User: A glutamate on a helix of the target faces a row of residues in a nanobody's CDR2 loop. The target is the alpha subunit of glycyl-tRNA synthetase from Gammaproteobacteria, or possibly one domain of it.

Target sequence: MALTDNPEVNALIDRLCAEGCTVVQEYILALESGTEHPAYAHLDTAGRRLLLAELRAIMAVYESQG

Starting nanobody: QVQLVESGGGSVQAGGSLRLSCAASGNISRTNVYGWFRQAPGKEREGVAALFSSISLTYYADSVKGRFTVSLDNAKNTVYLQMNSLKPEDTALYYCAALRYTGYANVMDDSSYNYWGQGTQVTVSA

Backbone model:
Amino acid sequence: MALTDNPEVNALIDRLCAEGCTVVQEYILALESGTEHPAYAHLDTAGRRLLLAELRAIMAVYESQG
Amino acid sequence: QVQLVESGGGSVQAGGSLRLSCAASGNISRTNVYGWFRQAPGKEREGVAALFSSISLTYYADSVKGRFTVSLDNAKNTVYLQMNSLKPEDTALYYCAALRYTGYANVMDDSSYNYWGQGTQVTVSA
């Protein structure tokens, strides 16, 4: 099931989530801080906003079940 | 329950170098970012450098890019700030800080950090 309408963002979400919750939290922090990282350097502003929103939603579900 | 102890501060002439250390202890396995901050007399505390502990990412304030390098020695649980080509405007009290993500945060915003050291003074004379 696709998480977003952007296939590039969906593939990246899958890779980042496979690395674990601590890694996902650090990518969220990097995106929130406006920091460049090779993992998302190819995404434009809209793609990065979409990535951030989805990673936040994933972490929110995980923490609410906790 | 993270303790941070800075060391390595001192006085140096412009153009010189110093290396600050920040020994981290306690429950450090969940620390996401280590940050270095500084506060010069009469100024607000500002972010200098940040190091993400798991994704191997560093971030620097524009004023220190190319001169300062942050690093982590996992075996010693010690964060370093190598400061080269020091200028009088780098004079400040330098703090080490640790961030555990609990919601929205900005790694250069001191309000995002949970744990703080006592600071170490760096004085750069002309």

How do they meet?

Reply: That glutamate is target E26, contacted by binder N32 in CDR1 and F52 through I55 in CDR2. CDR3 lies against target Q25, I28, L29, E32 and S33. The structures here are computed, so every effect on binding is a prediction, not a measurement. Numbering runs sequentially along each chain, and all mutations are in the binder.

User: Take this design as the template, to be replaced whenever a mutant does better. Y59 in CDR2 rests on target T35. Y101 in CDR3 covers target Q25, I28 and L29 and hydrogen-bonds to E32. Is Y59->Q with Y101->N beneficial, detrimental or neutral?

Reply: Neutral, by prediction, so the template stays. Q59 adds a hydrogen bond to target T35, while N101 only grazes Q25. A gain at one position may offset a loss at the other.

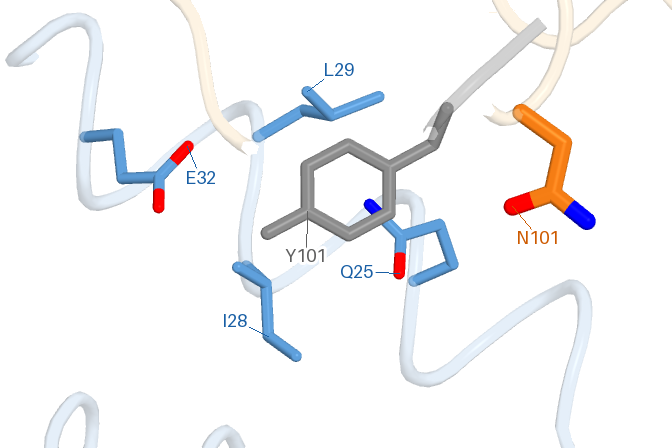
Y101->N near target Q25, I28, L29 and E32, with the old side chain gray, the new one orange and target residues blue. In every panel, a dashed line is a polar contact in that particular model; some don't hold up in repeat predictions, and the text doesn't count them.

User: S53 hydrogen-bonds to target E26, and G103 in CDR3 brushes E32. Does S53->R with G103->Y reduce the binder's hold?

Reply: No, the predicted hold becomes firmer, and both mutations enter the template. R53 bonds to target E26 through its backbone, and Y103 just reaches target R56. These sparse contacts do not explain the gain.

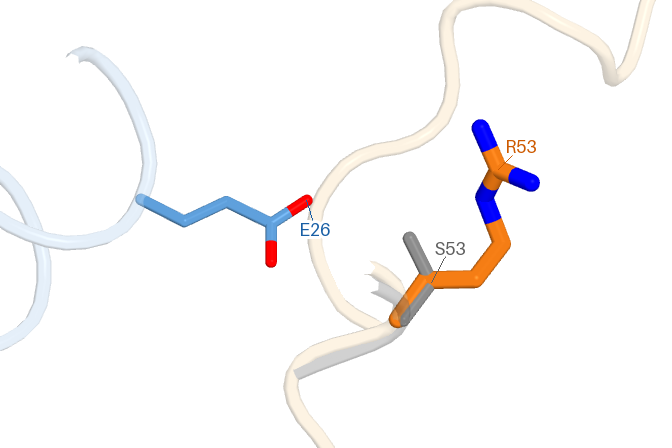
S53->R beside target E26.

User: Y104 in CDR3 leans on target R56. Is the Y104->E mutant worth pursuing?

Reply: Not for binding, which is predicted to be about unchanged, so Y104 stays. E104 gives up that contact and makes a backbone hydrogen bond to target E32, while binder L57 gains contact with T35. The ring seems dispensable here.

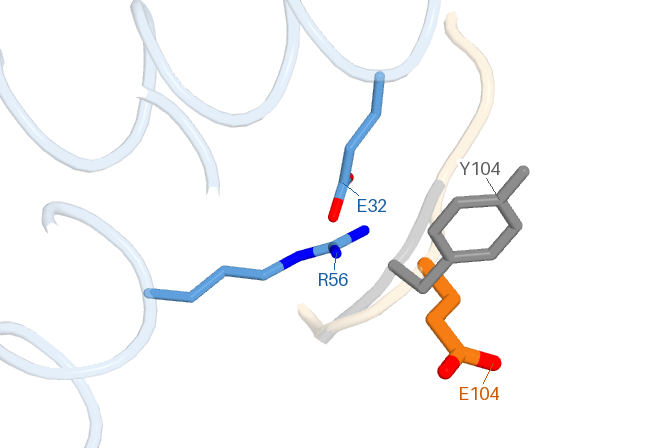
Y104->E with target E32 and R56.

User: Y101 lies against target Q25, I28, L29 and E32, hydrogen-bonding to the last. Is Y101->F better, worse or the same?

Reply: Better in the model, and it is carried forward. F101 keeps target Q25, I28 and L29 but leaves E32, and binder Y103 settles against target R56 and E63. This largely nonpolar patch probably suits a plain ring, with no hydroxyl to strip of water.

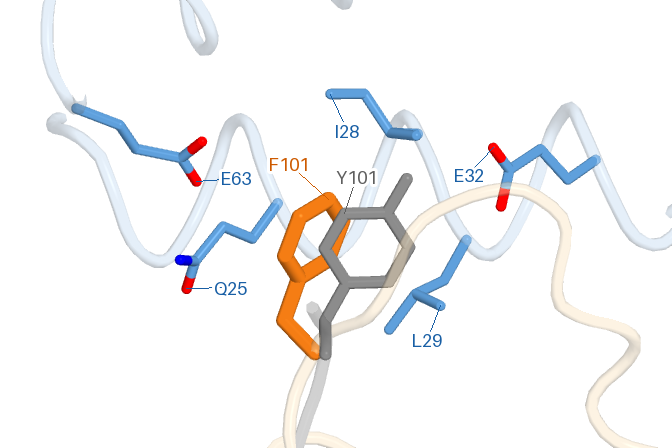
Y101->F with target Q25, I28, L29, E32 and E63.

User: Y103 now contacts target R56 and E63, with a hydrogen bond to E63. Does Y103->G leave the target bound more firmly?

Reply: No, less firmly, as computed. G103 only skims target L29 and E32, and binder Y104 loses a backbone bond to E32. The tyrosine stays, and likely both reaches across to E63 and steadies a loop that glycine leaves flexible.

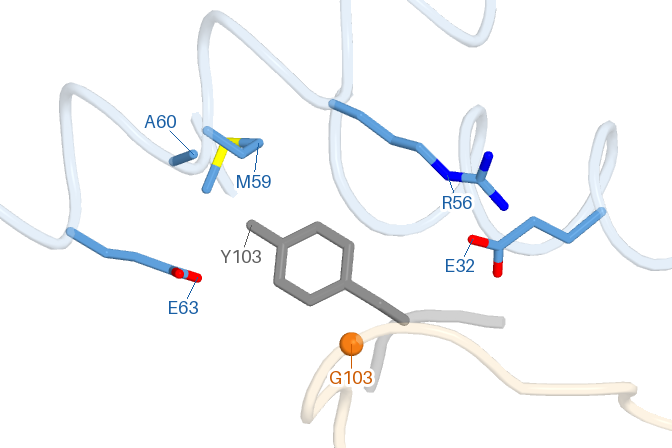
Y103->G with target E32, R56, M59, A60 and E63.

User: M108 in CDR3 has no steady contact with the target. Which label fits M108->L combined with that same Y103->G: beneficial, detrimental or neutral?

Reply: Detrimental, the prediction says. L108 finds no lasting partner either, and G103 hardly meets target E32 and R56. Hydrogen bonds from binder N32 to target E26 and from Y104 to E32 disappear. Leucine apparently cannot make up for the missing ring.

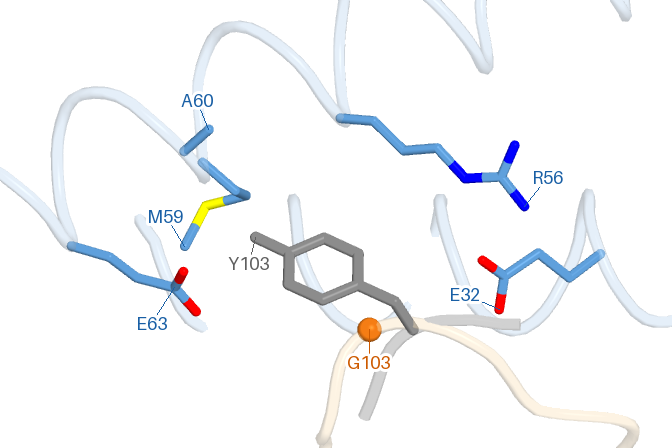
Y103->G in the double mutant, near target E32, R56 and E63.

User: N32 touches target E26 and L29, hydrogen-bonding to E26, and Y59 still rests on T35. Does N32->R with Y59->S weaken the hold?

Reply: No, the modelled hold is firmer, and this mutant becomes the template. R32 stretches over target T22, E26 and L29 and hydrogen-bonds to Q25. S59 scarcely reaches target T35, which binder L57 now contacts. A long, positive side chain plausibly suits the surface around acidic E26, though neither mutation is tested alone.

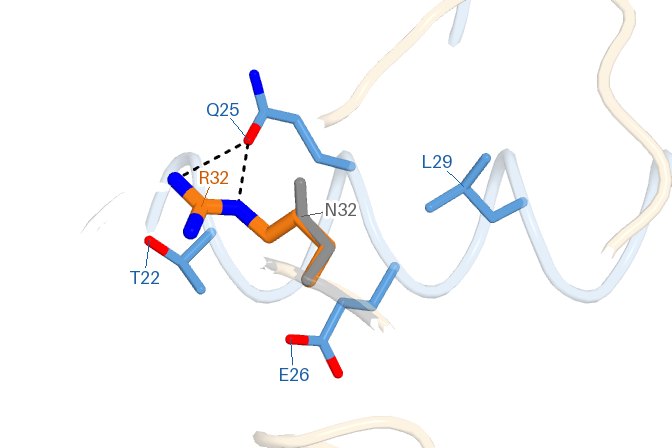
N32->R with target T22, Q25, E26 and L29.

User: I55 nestles among target V23, E26, Y27 and H37, with backbone bonds to E26 and H37. The backbone of A105 in CDR3 bonds to target E32. Is I55->M with A105->H worth pursuing?

Reply: No, it is predicted to bind far worse. M55 loses target V23 and the bond to H37. Binder R53 loses its bond to E26, although F52 gains T35 and H105 keeps the E32 bond. Unbranched methionine may fit poorly, but the bulk of histidine could also be responsible.

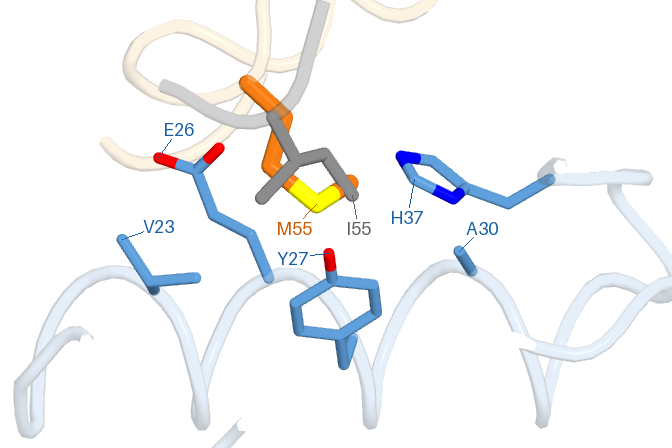
I55->M among target V23, E26, Y27, A30 and H37.

User: L57 in CDR2 sits on target loop residues T35 and H37, and S59 grazes T35. Is L57->S with S59->R better, worse or the same?

Reply: Worse, by prediction. S57 hydrogen-bonds to the backbone of target E36, R59 bonds to T35 and the backbone of S33, and binder F52 gains T35. However, binder F52, I55 and N106 lose their packing against target E26, V23 and S33, respectively. The new polar bonds, which compete with water, probably do not repay that loss.

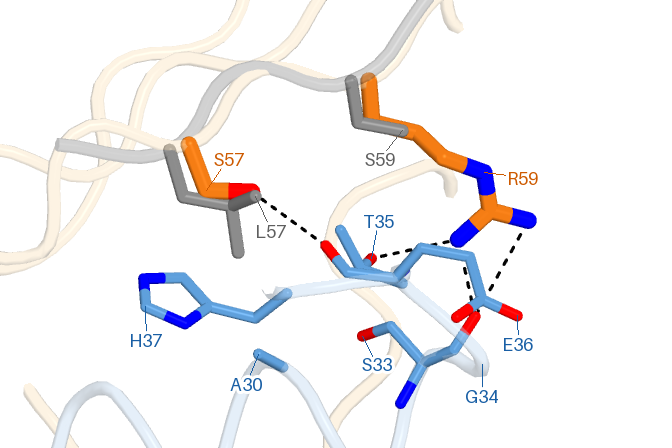
L57->S and S59->R along target S33, G34, T35, E36 and H37.

User: S54 hydrogen-bonds to target E26 through both backbone and side chain. Does S54->H leave the target more firmly bound?

Reply: Yes, more firmly in the model, so H54 joins the template. It keeps both bonds and also presses against target T22 and E26. The ring likely adds contact surface while preserving serine's polar role.

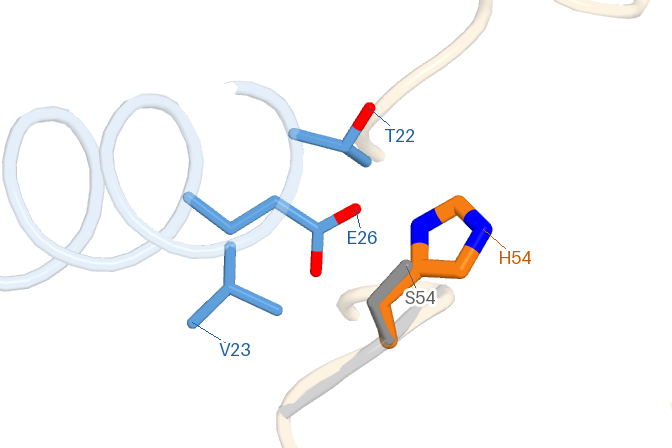
S54->H with target T22, V23 and E26.

User: F52 covers target E26, L29 and A30, while I55 fills the space by V23, E26, Y27 and H37. Is F52->S with I55->H beneficial, detrimental or neutral?

Reply: Strongly detrimental, as predicted. The mutant has no reliable modelled placement on the target, so its contacts cannot be described. Making two hydrophobic side chains polar may dismantle the core of the interface.

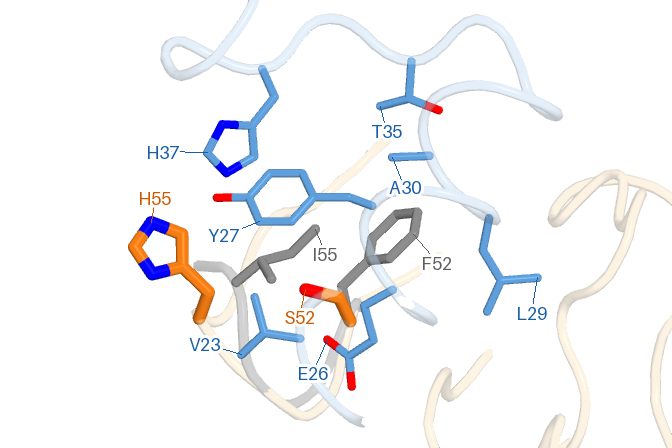
F52->S and I55->H, overlaid on the template's pose, with target V23, E26, Y27, L29, A30 and H37.

User: Y104 and A105 both make backbone bonds to target E32, and Y104 leans on R56. Does Y104->S with A105->P reduce the hold?

Reply: Yes, the computed hold is greatly reduced. Both residues merely brush the target, and binder F52 and N106 lose their packing against target E26 and S33. Proline has no backbone NH to offer E32, a likely cause, though serine may contribute.

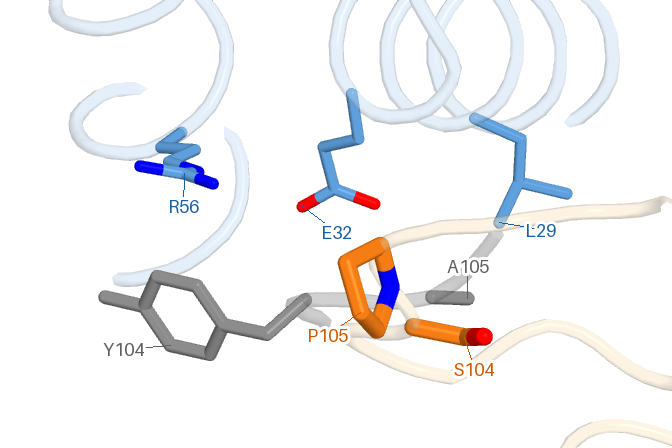
Y104->S and A105->P with target L29, E32 and R56.

User: Is Y104->P alone worth pursuing, starting from those same contacts with target E32 and R56?

Reply: No, it is expected to bind worse. P104 loses the bond to E32 and the contact with R56. Since glutamate is tolerated here in an earlier template, the trouble is probably proline's missing NH or rigid backbone more than the absent aromatic ring.

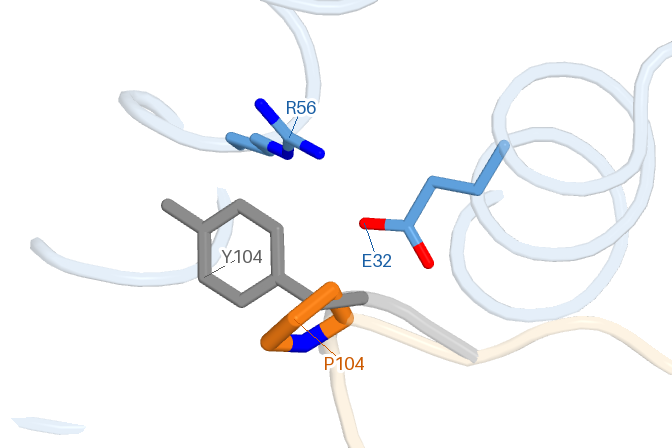
Y104->P beside target E32 and R56.

User: R32 spans target T22, E26 and L29 and bonds to Q25, while L57 sits on T35 and H37. Is R32->G with L57->I better, worse or the same?

Reply: Far worse, by prediction. G32 retains only a faint touch on target E26, and binder I55 loses V23. I57 keeps leucine's partners and binder F52 gains T35, so the contacts point toward the missing arginine.

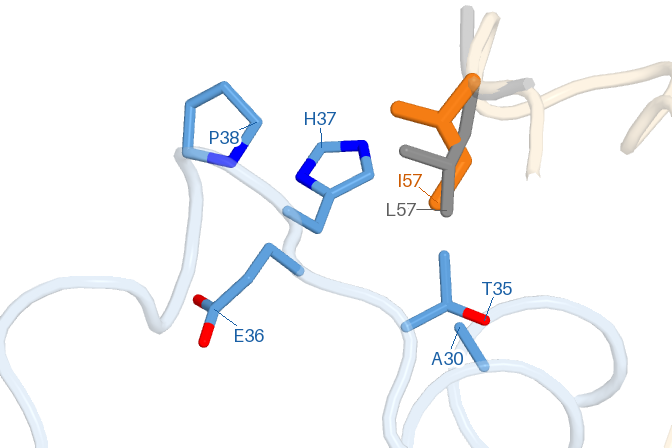
L57->I in the double mutant, near target T35, E36 and H37.

User: H54 lies against target T22 and E26 and bonds twice to E26. With R32 placed as before, does R32->L plus H54->K hold the target more firmly?

Reply: No, much less firmly in the model. L32 contacts target Q25, E26 and L29 without a hydrogen bond. K54 contacts target T22, V23 and E26 but keeps only the backbone bond, and binder I55 loses V23. Packing alone seems a poor substitute for the two side-chain bonds.

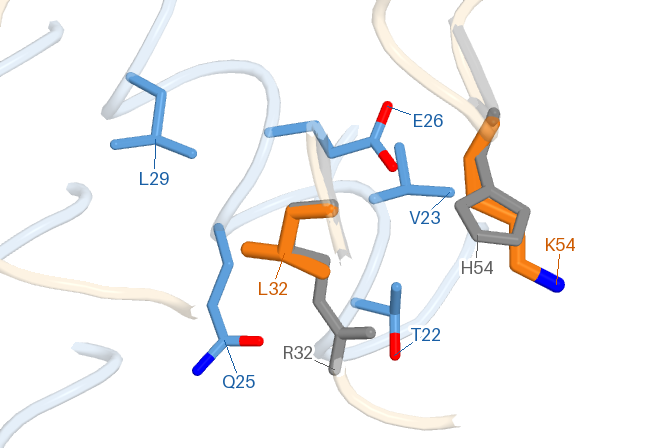
R32->L and H54->K with target T22, V23, Q25, E26 and L29.

User: F101 covers target Q25, I28 and L29, and Y103 contacts R56 and bonds to E63. Is F101->Y with Y103->W beneficial, detrimental or neutral?

Reply: Detrimental, as computed. Y101 keeps the same partners, while W103 rests on target R56 and A60 and loses E63. Both may cost something, since one restores a hydroxyl already disfavored and the other removes a hydrogen bond.

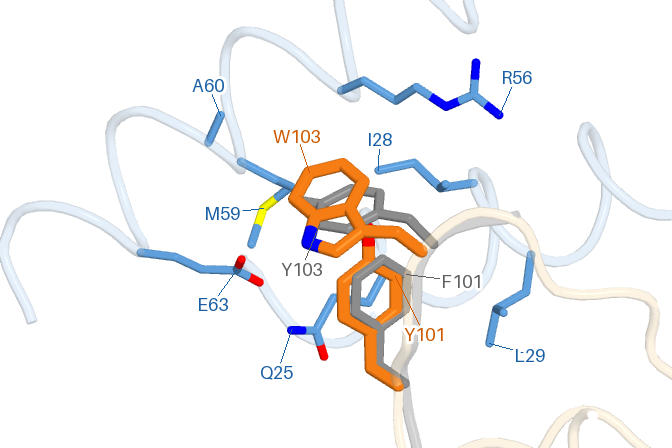
F101->Y and Y103->W with target Q25, I28, L29, R56, A60 and E63.

User: Does L57->I by itself, where leucine meets target T35 and H37, loosen the hold?

Reply: No, the predicted hold is about the same, and L57 stays. I57 keeps both partners, and binder F52 gains T35. This suggests that R32->G causes the large loss when the two are paired.

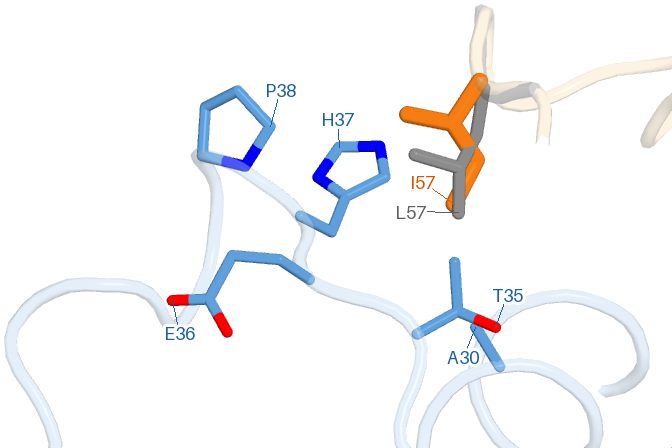
L57->I with target A30, T35, E36, H37 and P38.

User: I55 contacts target V23, E26, Y27 and H37, and S59 skims T35. Is I55->A with S59->T worth pursuing?

Reply: No, it is predicted to bind worse. A55 retains only its contact with target Y27 and its backbone bond to E26, while T59 rests on T35. Alanine is probably too small to fill isoleucine's space.

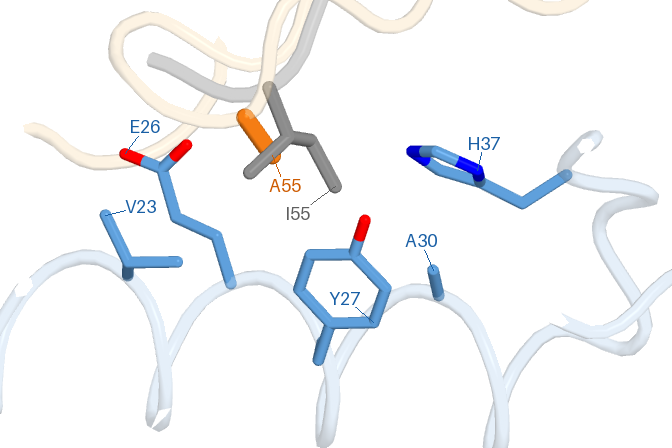
I55->A among target V23, E26, Y27, A30 and H37.

User: Where does that leave the template?

Reply: The best design overall carries N32->R, S53->R, S54->H, Y59->S, Y101->F and G103->Y. It is predicted to bind far better than the start, with a confidently modelled interface.

Final sequence: QVQLVESGGGSVQAGGSLRLSCAASGNISRTRVYGWFRQAPGKEREGVAALFRHISLTSYADSVKGRFTVSLDNAKNTVYLQMNSLKPEDTALYYCAALRFTYYANVMDDSSYNYWGQGTQVTVSA

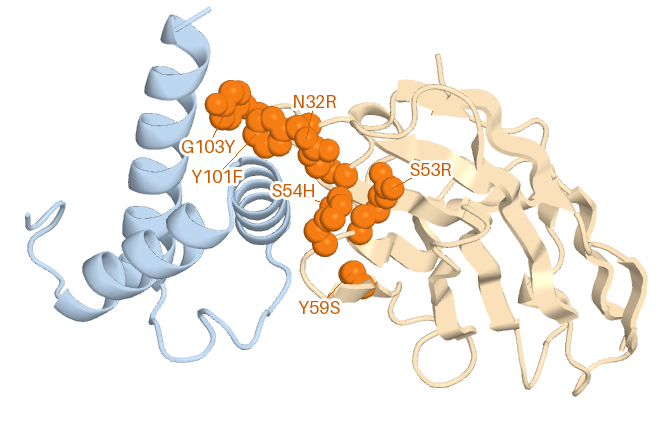
The whole final complex, with the target pale blue, the binder pale orange and side chains that differ from the start as orange spheres.

User: What does this target want from a binder?

Reply: Around target E26, the predictions favor side chains that both pack and hydrogen-bond, as binder R32 and H54 do. Beside them they favor a hydrophobic group: aromatic F52, branched I55, and leucine or isoleucine at 57. In CDR3 they favor a plain ring at 101 over target I28 and L29, tyrosine at 103 reaching target R56 and E63, and a backbone at 104 and 105 that can bond to target E32. Binder position 59 appears less demanding.

They disfavor proline at 104 and glycine at 103. Mutants with paired changes also argue against proline at 105, glycine at 32, shrinking or reshaping I55, and trading CDR2's hydrophobic packing for polar contacts.